Side-chain swaps in an antibody against a copper chaperone

Target, a copper chaperone from Lactobacillales: MKKTYQIEGMKCEGCAKTVQETLAQVVGVTEVTVDLNEKTATVTGDATGQALTAALKDTPYRLLSI

Starting antibody Fv: VH: QVQLVQSGAEVKKPGSSVKVSCKASGGKISNYPISWVRQAPGQGLEWMGWITPFTGNTNYAQKFQGRVIITADESSNTAYMELNSLKSEDTAVYYCAKRGYFQLGKFTISPIYAFDIWGQGTMVTVSS VL: DIVLTQTPLSLPVSLGDQASISCRSSQSLVHSNGITLLHWYLQKPGQSPKLLIYKTSDRFSGVPDRFSGSGSGTDFTLKISRVEAEDLGVYFCSQETGAYRATFGAGTKLELK

The predicted pose of the binder on its target:
């Protein structure tokens, strides 16, 4: 499974790095690609959108369904 | 390459506290969840808890809940583990460890889900 | 928490022997997405643990191919096809089922006869 999410609050390379590392820690994730220009994260694997959202809960970043 | 360097050995009395540091080099501490694992002499490994340094979220093993405090300081690139109300059974080597991933591109990673880098360990001896 | 039981606790060998170490989990380690997060570490005397095998069978970078991991569900095995002196030490299995909580087996000491 591969799904792309909009990421609110991601403005810099440090932000992108934090988002990718945080999402990659969710069980079921096999790959994370962040596109800083499009403000998206593409997640490969079987992690749910709910689990990915929970992983970002205490960050300044929010996962939005497209 | 990331390295984790821990503070030196400590000798403590029962009832006191210890705070062990874990300084990252070759990478930012804020990029990694950091776990703390201890090993009593001649014994196995025991996971204590972890922190996500960016958010400060922590999760502690139930055995240590209420006695352990894990923190991180991004400015010094250092994580800390403080264990309070020390007892003789807390005598152990304390390790910090990070999770691994493969960097496949500038903004592409693939997680390993295992501890790929460990600190050298800090011996804490609790005796009267 | 999930309990990992390693057998044997001590494994005396001669160099060149095949060695086999078992790790049994109190619960299935298969995540709902089919991933099994059972890992193996080697701790040599006076050193920190080092990752050998992750996700049951994947060798970590720089780990020789004489190490292999296998298993499913609750039963896992680490094999060393030809033991070398540098392989001596304590082997730990480890699991992580989510929420970033890890547990470890008690360890298996691989030592010379």
């Amino acid at each position: 499974m591969k799904k792309t999410y909009q990421i609110e609050g991601m403005k810099c390379e440090g932000c992108a790095k934090t988002v990718q590392e945080t999402l990659a820690q969710v069980v079921g994730v096999t790959e994370v690609t962040v596109d800083l220009n499009e403000k998206t994260a593409t997640v490969t694997g079987d992690a749910t959108g709910q689990a990915l959202t929970a992983a970002l809960k205490d960050t300044p970043y929010r996962l939005l369904s497209i | 390459q990331v390295q984790l360097v821990q503070s030196g050995a400590e000798v403590k009395k029962p009832g006191s506290s210890v705070k062990v540091s874990c300084k990252a080099s070759g990478g930012k501490i804020s990029n990694y969840p950091i776990s703390w694992v201890r090993q009593a002499p001649g014994q196995g490994l025991e996971w204590m808890g972890w922190i996500t340094p960016f958010t400060g979220n922590t999760n502690y093993a139930q055995k240590f809940q209420g006695r352990v405090i894990i923190t991180a300081d991004e400015s010094s690139n250092t994580a800390y583990m403080e264990l309070n109300s020390l007892k003789s059974e807390d005598t152990a080597v304390y390790y910090c460890a990070k999770r691994g991933y493969f960097q496949l591109g500038k903004f592409t990673i693939s997680p390993i889900y295992a501890f790929d880098i460990w600190g050298q360990g800090t011996m804490v001896t609790v005796s009267s | 928490d999930i309990v990992l039981t390693q057998t044997p606790l001590s494994l005396p060998v001669s160099l060149g022997d095949q060695a086999s170490i078992s790790c049994r989990s109190s619960q299935s380690l298969v995540h709902s997405n089919g991933i099994t997060l059972l890992h193996w570490y080697l701790q040599k005397p006076g050193q920190s643990p080092k990752l050998l095998i992750y996700k049951t069978s994947d060798r970590f970078s720089g780990v020789p191919d004489r190490f292999s991991g296998s298993g499913s569900g609750t039963d896992f095995t680490l094999k060393i096809s030809r033991v070398e002196a540098e392989d001596l030490g304590v082997y730990f299995c480890s699991q992580e089922t989510g929420a970033y909580r890890a547990t470890f087996g008690a360890g298996t000491k691989l030592e010379l006869k």

The site spanned a target helix carrying Glu13 through Gln25, a loop from Val26 to Val29, and a strand from Thr30 to Val34. The antibody's CDR-H3 loop paired backbone to backbone with that strand, while CDR-H2 met the helical surface and VL lay near Val27 and Asp46. All structures and binding effects here were computed, not measured.

Numbering runs sequentially along each chain. Antibody residues are marked VH or VL, and unmarked residues belong to the target. Each variant was built on the running best and compared with it.

VH Phe107Gly with VL Gly98Gln was predicted to leave binding about the same. The VH phenylalanine had rested on Glu13, Ala16 and Val34. Glycine gave up that packing but kept the backbone hydrogen bonds to Gln20 and Val34, while the VH Lys106 salt bridge to Glu13 disappeared. The VL glutamine found no lasting partner. The contacts did not explain why these losses cost so little, and the starting design was kept.

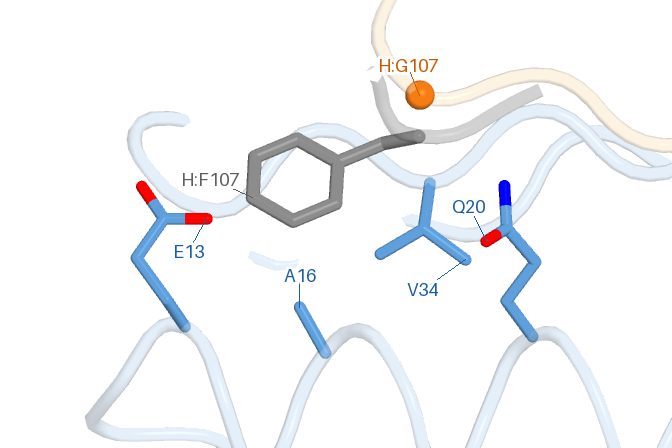
VH Phe107Gly beside Glu13, Ala16, Gln20 and Val34, with the old side chain gray, the new one orange and target residues blue. Only one of the repeated predictions is pictured each time, with dashes for its possible hydrogen bonds; only those that persist from model to model count as bonds in the text.

VL Gly98Leu alone also made no appreciable difference to predicted binding and was set aside. Glycine had only grazed Val27, and leucine, like glutamine, made no steady contact, suggesting that side chains here had little to reach.

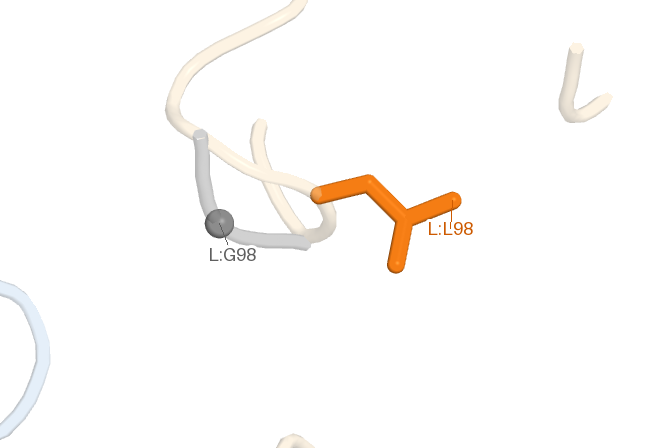
VL Gly98Leu, with the old binder laid onto the new pose and no target residue close enough to draw.

VH Pro111Leu with VL Asn33Asp was predicted to improve binding. Leucine kept proline's packing on Ala24, Val29 and Thr30 and added a backbone hydrogen bond with Thr30. Unlike proline, leucine has a backbone NH to donate, which may have extended the strand pairing. The pose shifted, and VL position 33 left Asp46 to lie against Thr30 and Thr44, hydrogen bonding to Thr30. Neither swap could be credited separately, and both entered the running best.

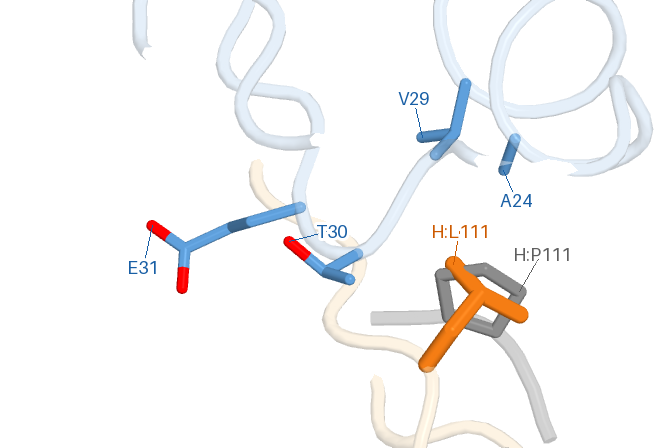
VH Pro111Leu among Ala24, Val29, Thr30 and Glu31.

VH Phe107Leu with VH Tyr113Thr was predicted to impair binding severely. The phenylalanine had covered Glu13, Ala16, Lys17 and Val34, and the tyrosine had hydrogen bonded to the backbone of Gly28 and Val29. With both rings gone, the complex could not be modelled reliably, so the cause remained uncertain.

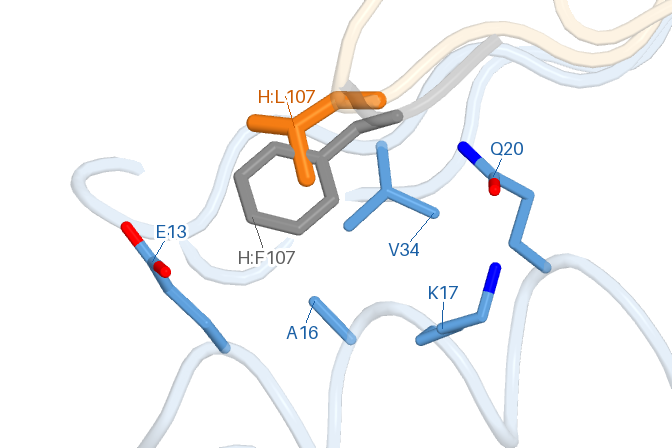
VH Phe107Leu near Glu13, Ala16, Lys17, Gln20 and Val34.

The variant combining VH Phe54Met and VH Ile109Thr was predicted to bind more weakly. Methionine touched Glu21 and Thr22, where phenylalanine had touched Thr22 and Ala55. Isoleucine had packed against Gln20, Glu21 and Ala24, whereas threonine kept only the Ala24 packing and hydrogen bonded to Gln20. As the pose moved, VH Gln103 and VH Lys106 lost their bonds to Gln20. The new hydroxyl may have disturbed that polar network, and the pair was dropped.

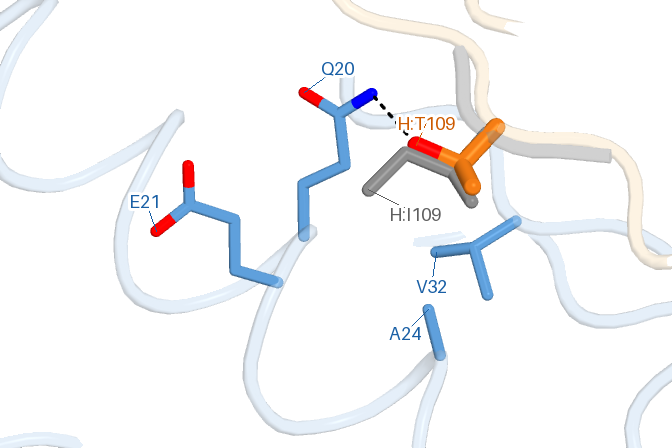
VH Ile109Thr beside Gln20, Glu21, Ala24 and Val32.

VH Leu111Arg was predicted to impair binding greatly. Leucine had nestled against Ala24, Val29 and Thr30, and arginine yielded no trustworthy pose. A long, charged side chain probably suited this small, largely nonpolar patch poorly.

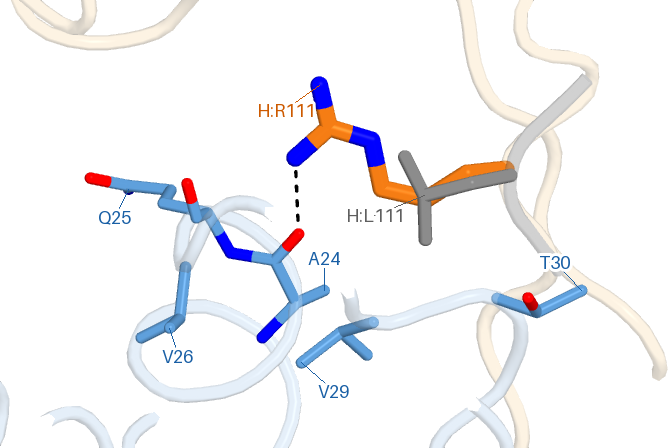
VH Leu111Arg near Ala24, Gln25, Val26, Val29 and Thr30.

With VH Gln103Ser and VL Asp33His, the antibody was predicted to bind far more weakly. The swaps replaced side chains that had hydrogen bonded to Gln20 and Thr30, respectively. Serine may have been too short or histidine too bulky, but the pose was too uncertain to tell.

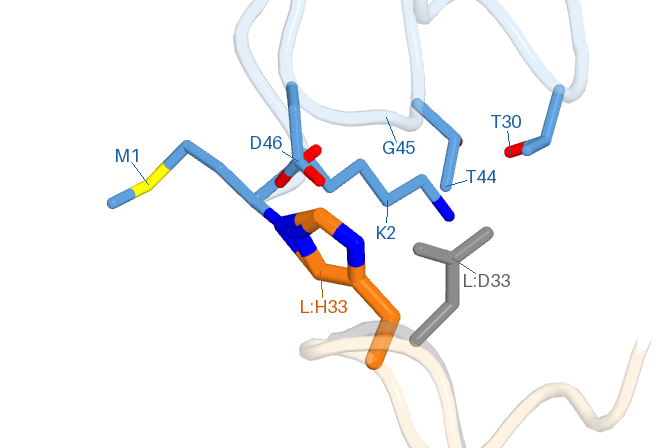
VL Asp33His near Thr30, Thr44, Gly45 and Asp46.

VH Arg99Glu was predicted to impair binding. Arginine had merely brushed Val27 in the running best, and glutamate made no stable contact, yet VL Asp33 and VL Ile35 lost their packing on Thr30. The charge reversal may have acted indirectly, by unsettling the antibody's loops.

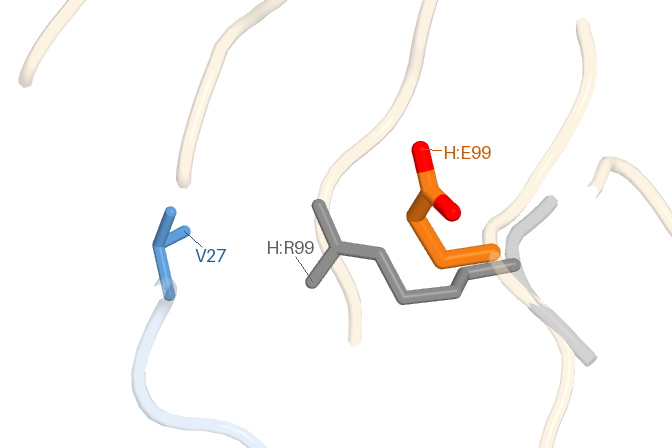
VH Arg99Glu near Val27.

VH Phe107Ile on its own was predicted to bind much more weakly. The ring's contacts with Glu13, Ala16, Lys17 and Val34 gave way to a complex with no dependable pose. Since glycine had been tolerated in a paired swap on the starting design, lost ring area might not be the whole explanation. Isoleucine's branching beside the backbone may have fitted badly, or the shifted pose may have relied more on the ring.

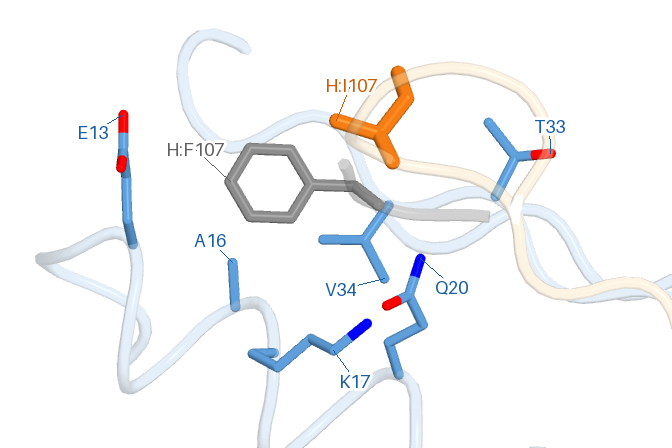
VH Phe107Ile among Glu13, Ala16, Lys17, Gln20, Thr33 and Val34.

VH Gln103Thr with VL Asp33Thr was predicted to impair binding markedly. The VH threonine no longer reached Gln20, and the VL threonine touched Thr30 without aspartate's hydrogen bond or its contact with Thr44. Backbone bonds to Gln20 also rearranged. Both replacements of this pair had now fared badly, suggesting that at least one original side chain supplied important polar geometry.

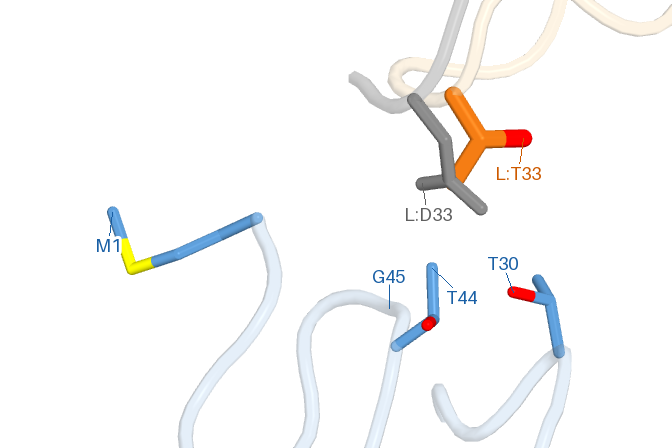
VL Asp33Thr beside Met1, Thr30, Thr44 and Gly45.

VH Phe54Met with VH Ile109Val was predicted to bind more tightly, and the pair became part of the running best. Methionine lay across Glu21, Thr22 and Gln25, and its backbone hydrogen bonded to Gln25. Valine packed on Gln20 alone but preserved the backbone pairing with Val32. This variant differed from the earlier methionine variant only in having valine instead of threonine. The two are similar in shape, so VH position 109 appeared to prefer a methyl group to a hydroxyl. Whether valine itself surpassed isoleucine remained unresolved.

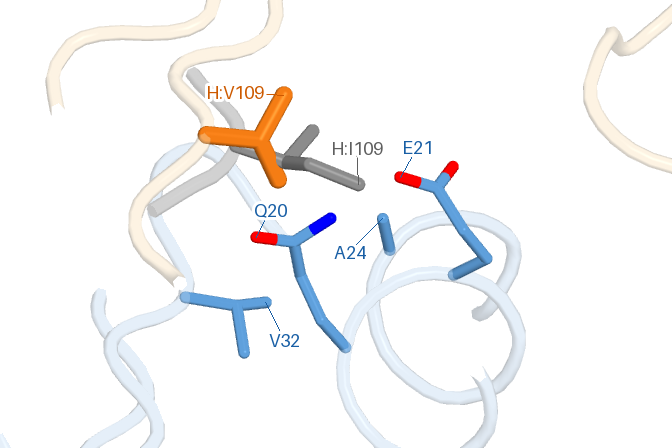
VH Ile109Val beside Gln20, Glu21, Ala24 and Val32.

VH Tyr113Ile was predicted to impair binding. Tyrosine had bonded to the Gly28 and Val29 backbone while leaning on Val29 and Thr30. Isoleucine scarcely reached Val29, and VL Tyr100 lost its hydrogen bond to Asp46. The exposed backbone of this target loop seemed to call for tyrosine's reach and hydroxyl.

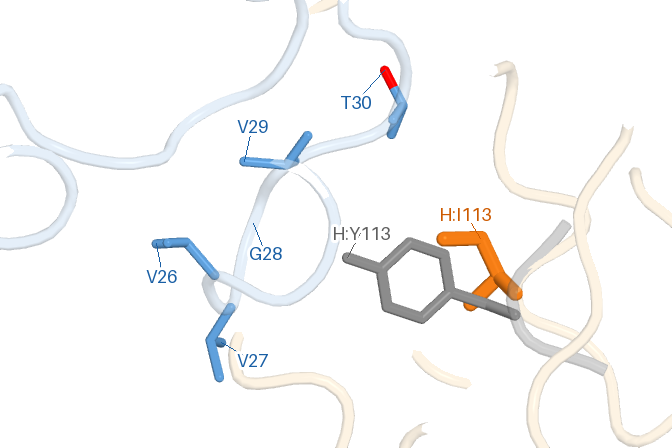
VH Tyr113Ile along the target stretch from Val26 to Thr30.

For VH Phe107Asn with VH Tyr113Lys, binding was predicted to be far weaker. Both aromatic footprints shrank to glancing contacts, with Val34 and Val29 respectively. The pose shifted, and VH Trp50 lost Val27. New contacts between VH Tyr101 and Glu21 apparently could not make up for the losses.

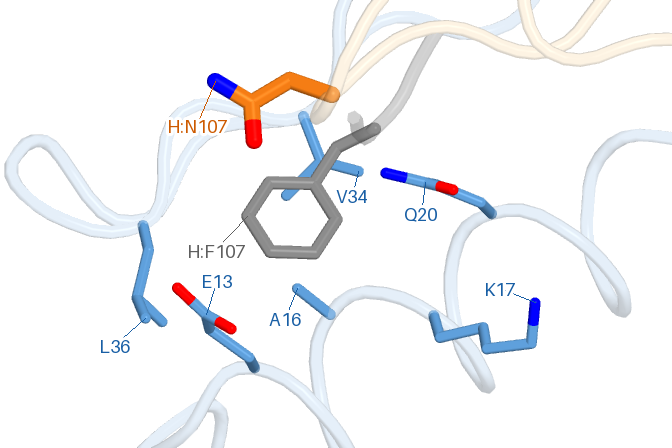
VH Phe107Asn near Glu13, Ala16, Lys17, Gln20, Val34 and Leu36.

VH Ser110Asp was predicted to impair binding sharply. Serine had made only faint contact with Thr30 and Glu31. Aspartate brought a negative charge close to Glu31, and VH Thr108 lost its packing there. Repulsion was the likely cause, showing how a position with little contact can still restrict the choice of side chain.

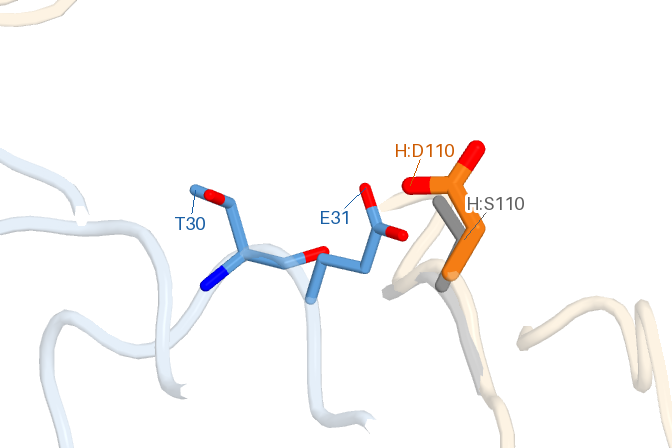
VH Ser110Asp beside Thr30 and Glu31.

VH Thr52Leu with VL Tyr100Gln was predicted to bind much more weakly. Leucine hardly touched Gln25, on which threonine had packed. Glutamine retained tyrosine's contact with Val27 but lost both Gly28 and the hydrogen bond to Asp46. VH Trp50 and VH Met54 also lost interactions, so either swap could have been responsible.

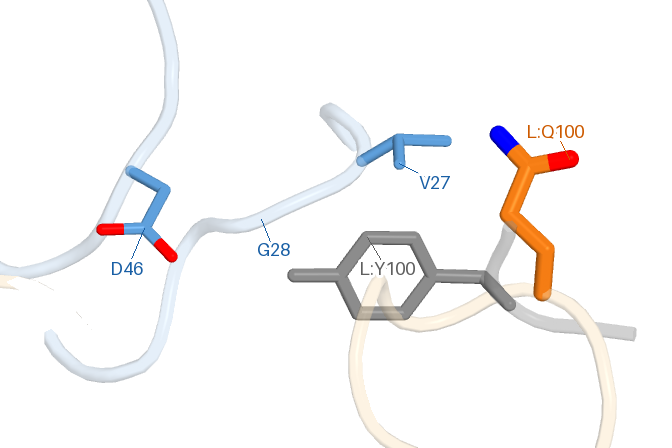
VL Tyr100Gln near Val27, Gly28 and Asp46.

VH Val109Met with VL Tyr100Met was predicted to impair binding heavily. The VH methionine added packing on Glu21 and Ala24, but the VL methionine only skimmed Gln25 and Val27 and lost the bond to Asp46. Loss of the tyrosine, shared with the preceding variant, was a plausible but unisolated cause.

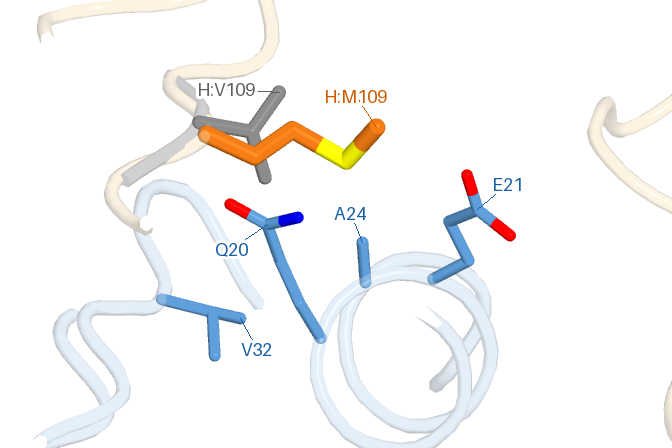
VH Val109Met beside Gln20, Glu21, Ala24 and Val32.

VH Thr52Ser with VL Ser32Asp was likewise predicted to bind far more weakly. The smaller VH serine kept little of the Gln25 contact. The VL serine had hydrogen bonded to Asp46, whereas aspartate made no lasting contact, and VL Tyr100 lost Asp46 too. Facing one carboxylate with another may have pushed this region apart, although the VH swap could also have contributed.

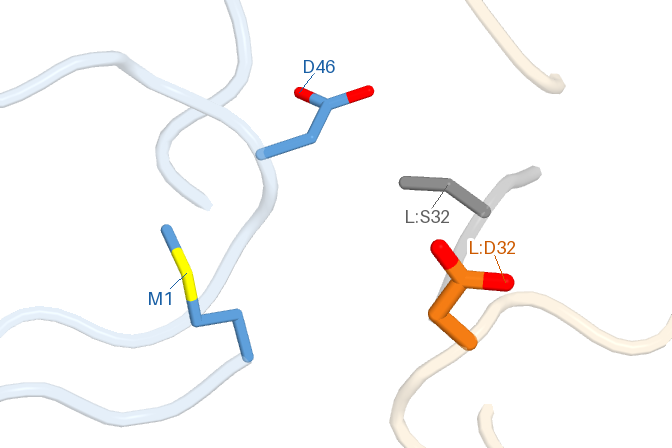
VL Ser32Asp near Met1 and Asp46.

VH Thr55Leu was predicted to improve binding and was carried forward. Threonine had packed only on Ala55, while leucine also reached Gln25 and Val26, and VH Tyr113 regained contact with Gly28. The longer hydrocarbon side chain probably filled this partly nonpolar surface more completely.

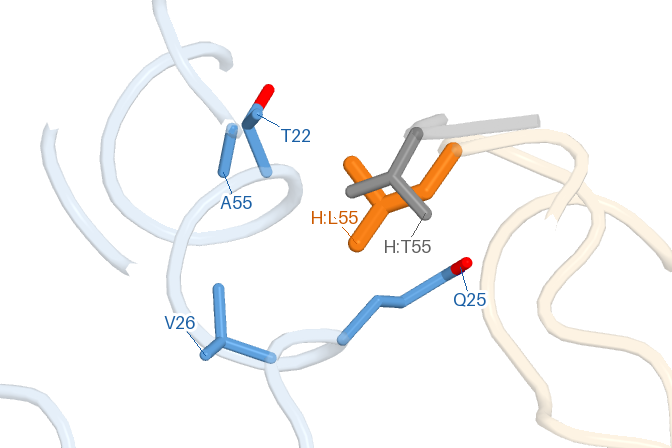
VH Thr55Leu among Thr22, Gln25, Val26 and Ala55.

The best design overall carried VH Phe54Met, Thr55Leu, Ile109Val and Pro111Leu, together with VL Asn33Asp. It had a confidently modelled interface and was predicted to bind far more tightly than the starting antibody.

Final Fv: VH: QVQLVQSGAEVKKPGSSVKVSCKASGGKISNYPISWVRQAPGQGLEWMGWITPMLGNTNYAQKFQGRVIITADESSNTAYMELNSLKSEDTAVYYCAKRGYFQLGKFTVSLIYAFDIWGQGTMVTVSS VL: DIVLTQTPLSLPVSLGDQASISCRSSQSLVHSDGITLLHWYLQKPGQSPKLLIYKTSDRFSGVPDRFSGSGSGTDFTLKISRVEAEDLGVYFCSQETGAYRATFGAGTKLELK

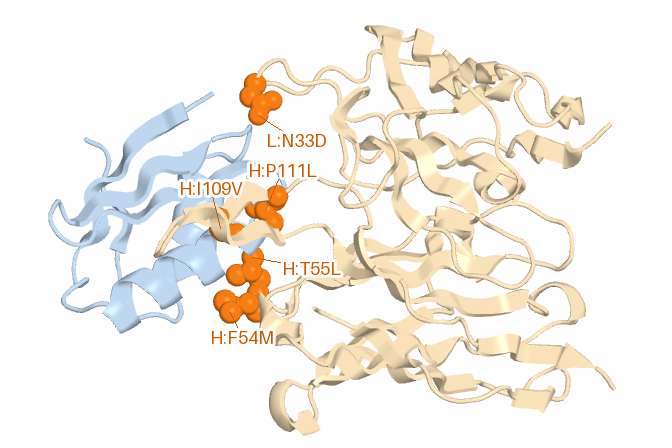
The final complex, with the target pale blue, the antibody pale orange and the side chains that differ from the start shown as orange spheres.

Against this target, the predictions favored a CDR-H3 whose backbone paired with Thr30, Val32 and Val34, presenting phenylalanine at VH 107, a compact nonpolar side chain at VH 109 and leucine at VH 111. They favored tyrosine at VH 113 for the Gly28 and Val29 backbone, and leucine at VH 55 for Gln25, Val26 and Ala55. With support only from paired swaps, they also favored VH Thr52 and VH Met54 near Gln25, VH Gln103 near Gln20, VL Asp33 near Thr30, and the hydroxyls of VL Ser32 and VL Tyr100 toward Asp46.

The predictions disfavored acidic side chains facing Glu31 and probably Asp46, charge reversal at VH 99, isoleucine at VH 107 or VH 113, threonine at VH 109 and arginine at VH 111. Enlarging VL 98 offered no predicted benefit.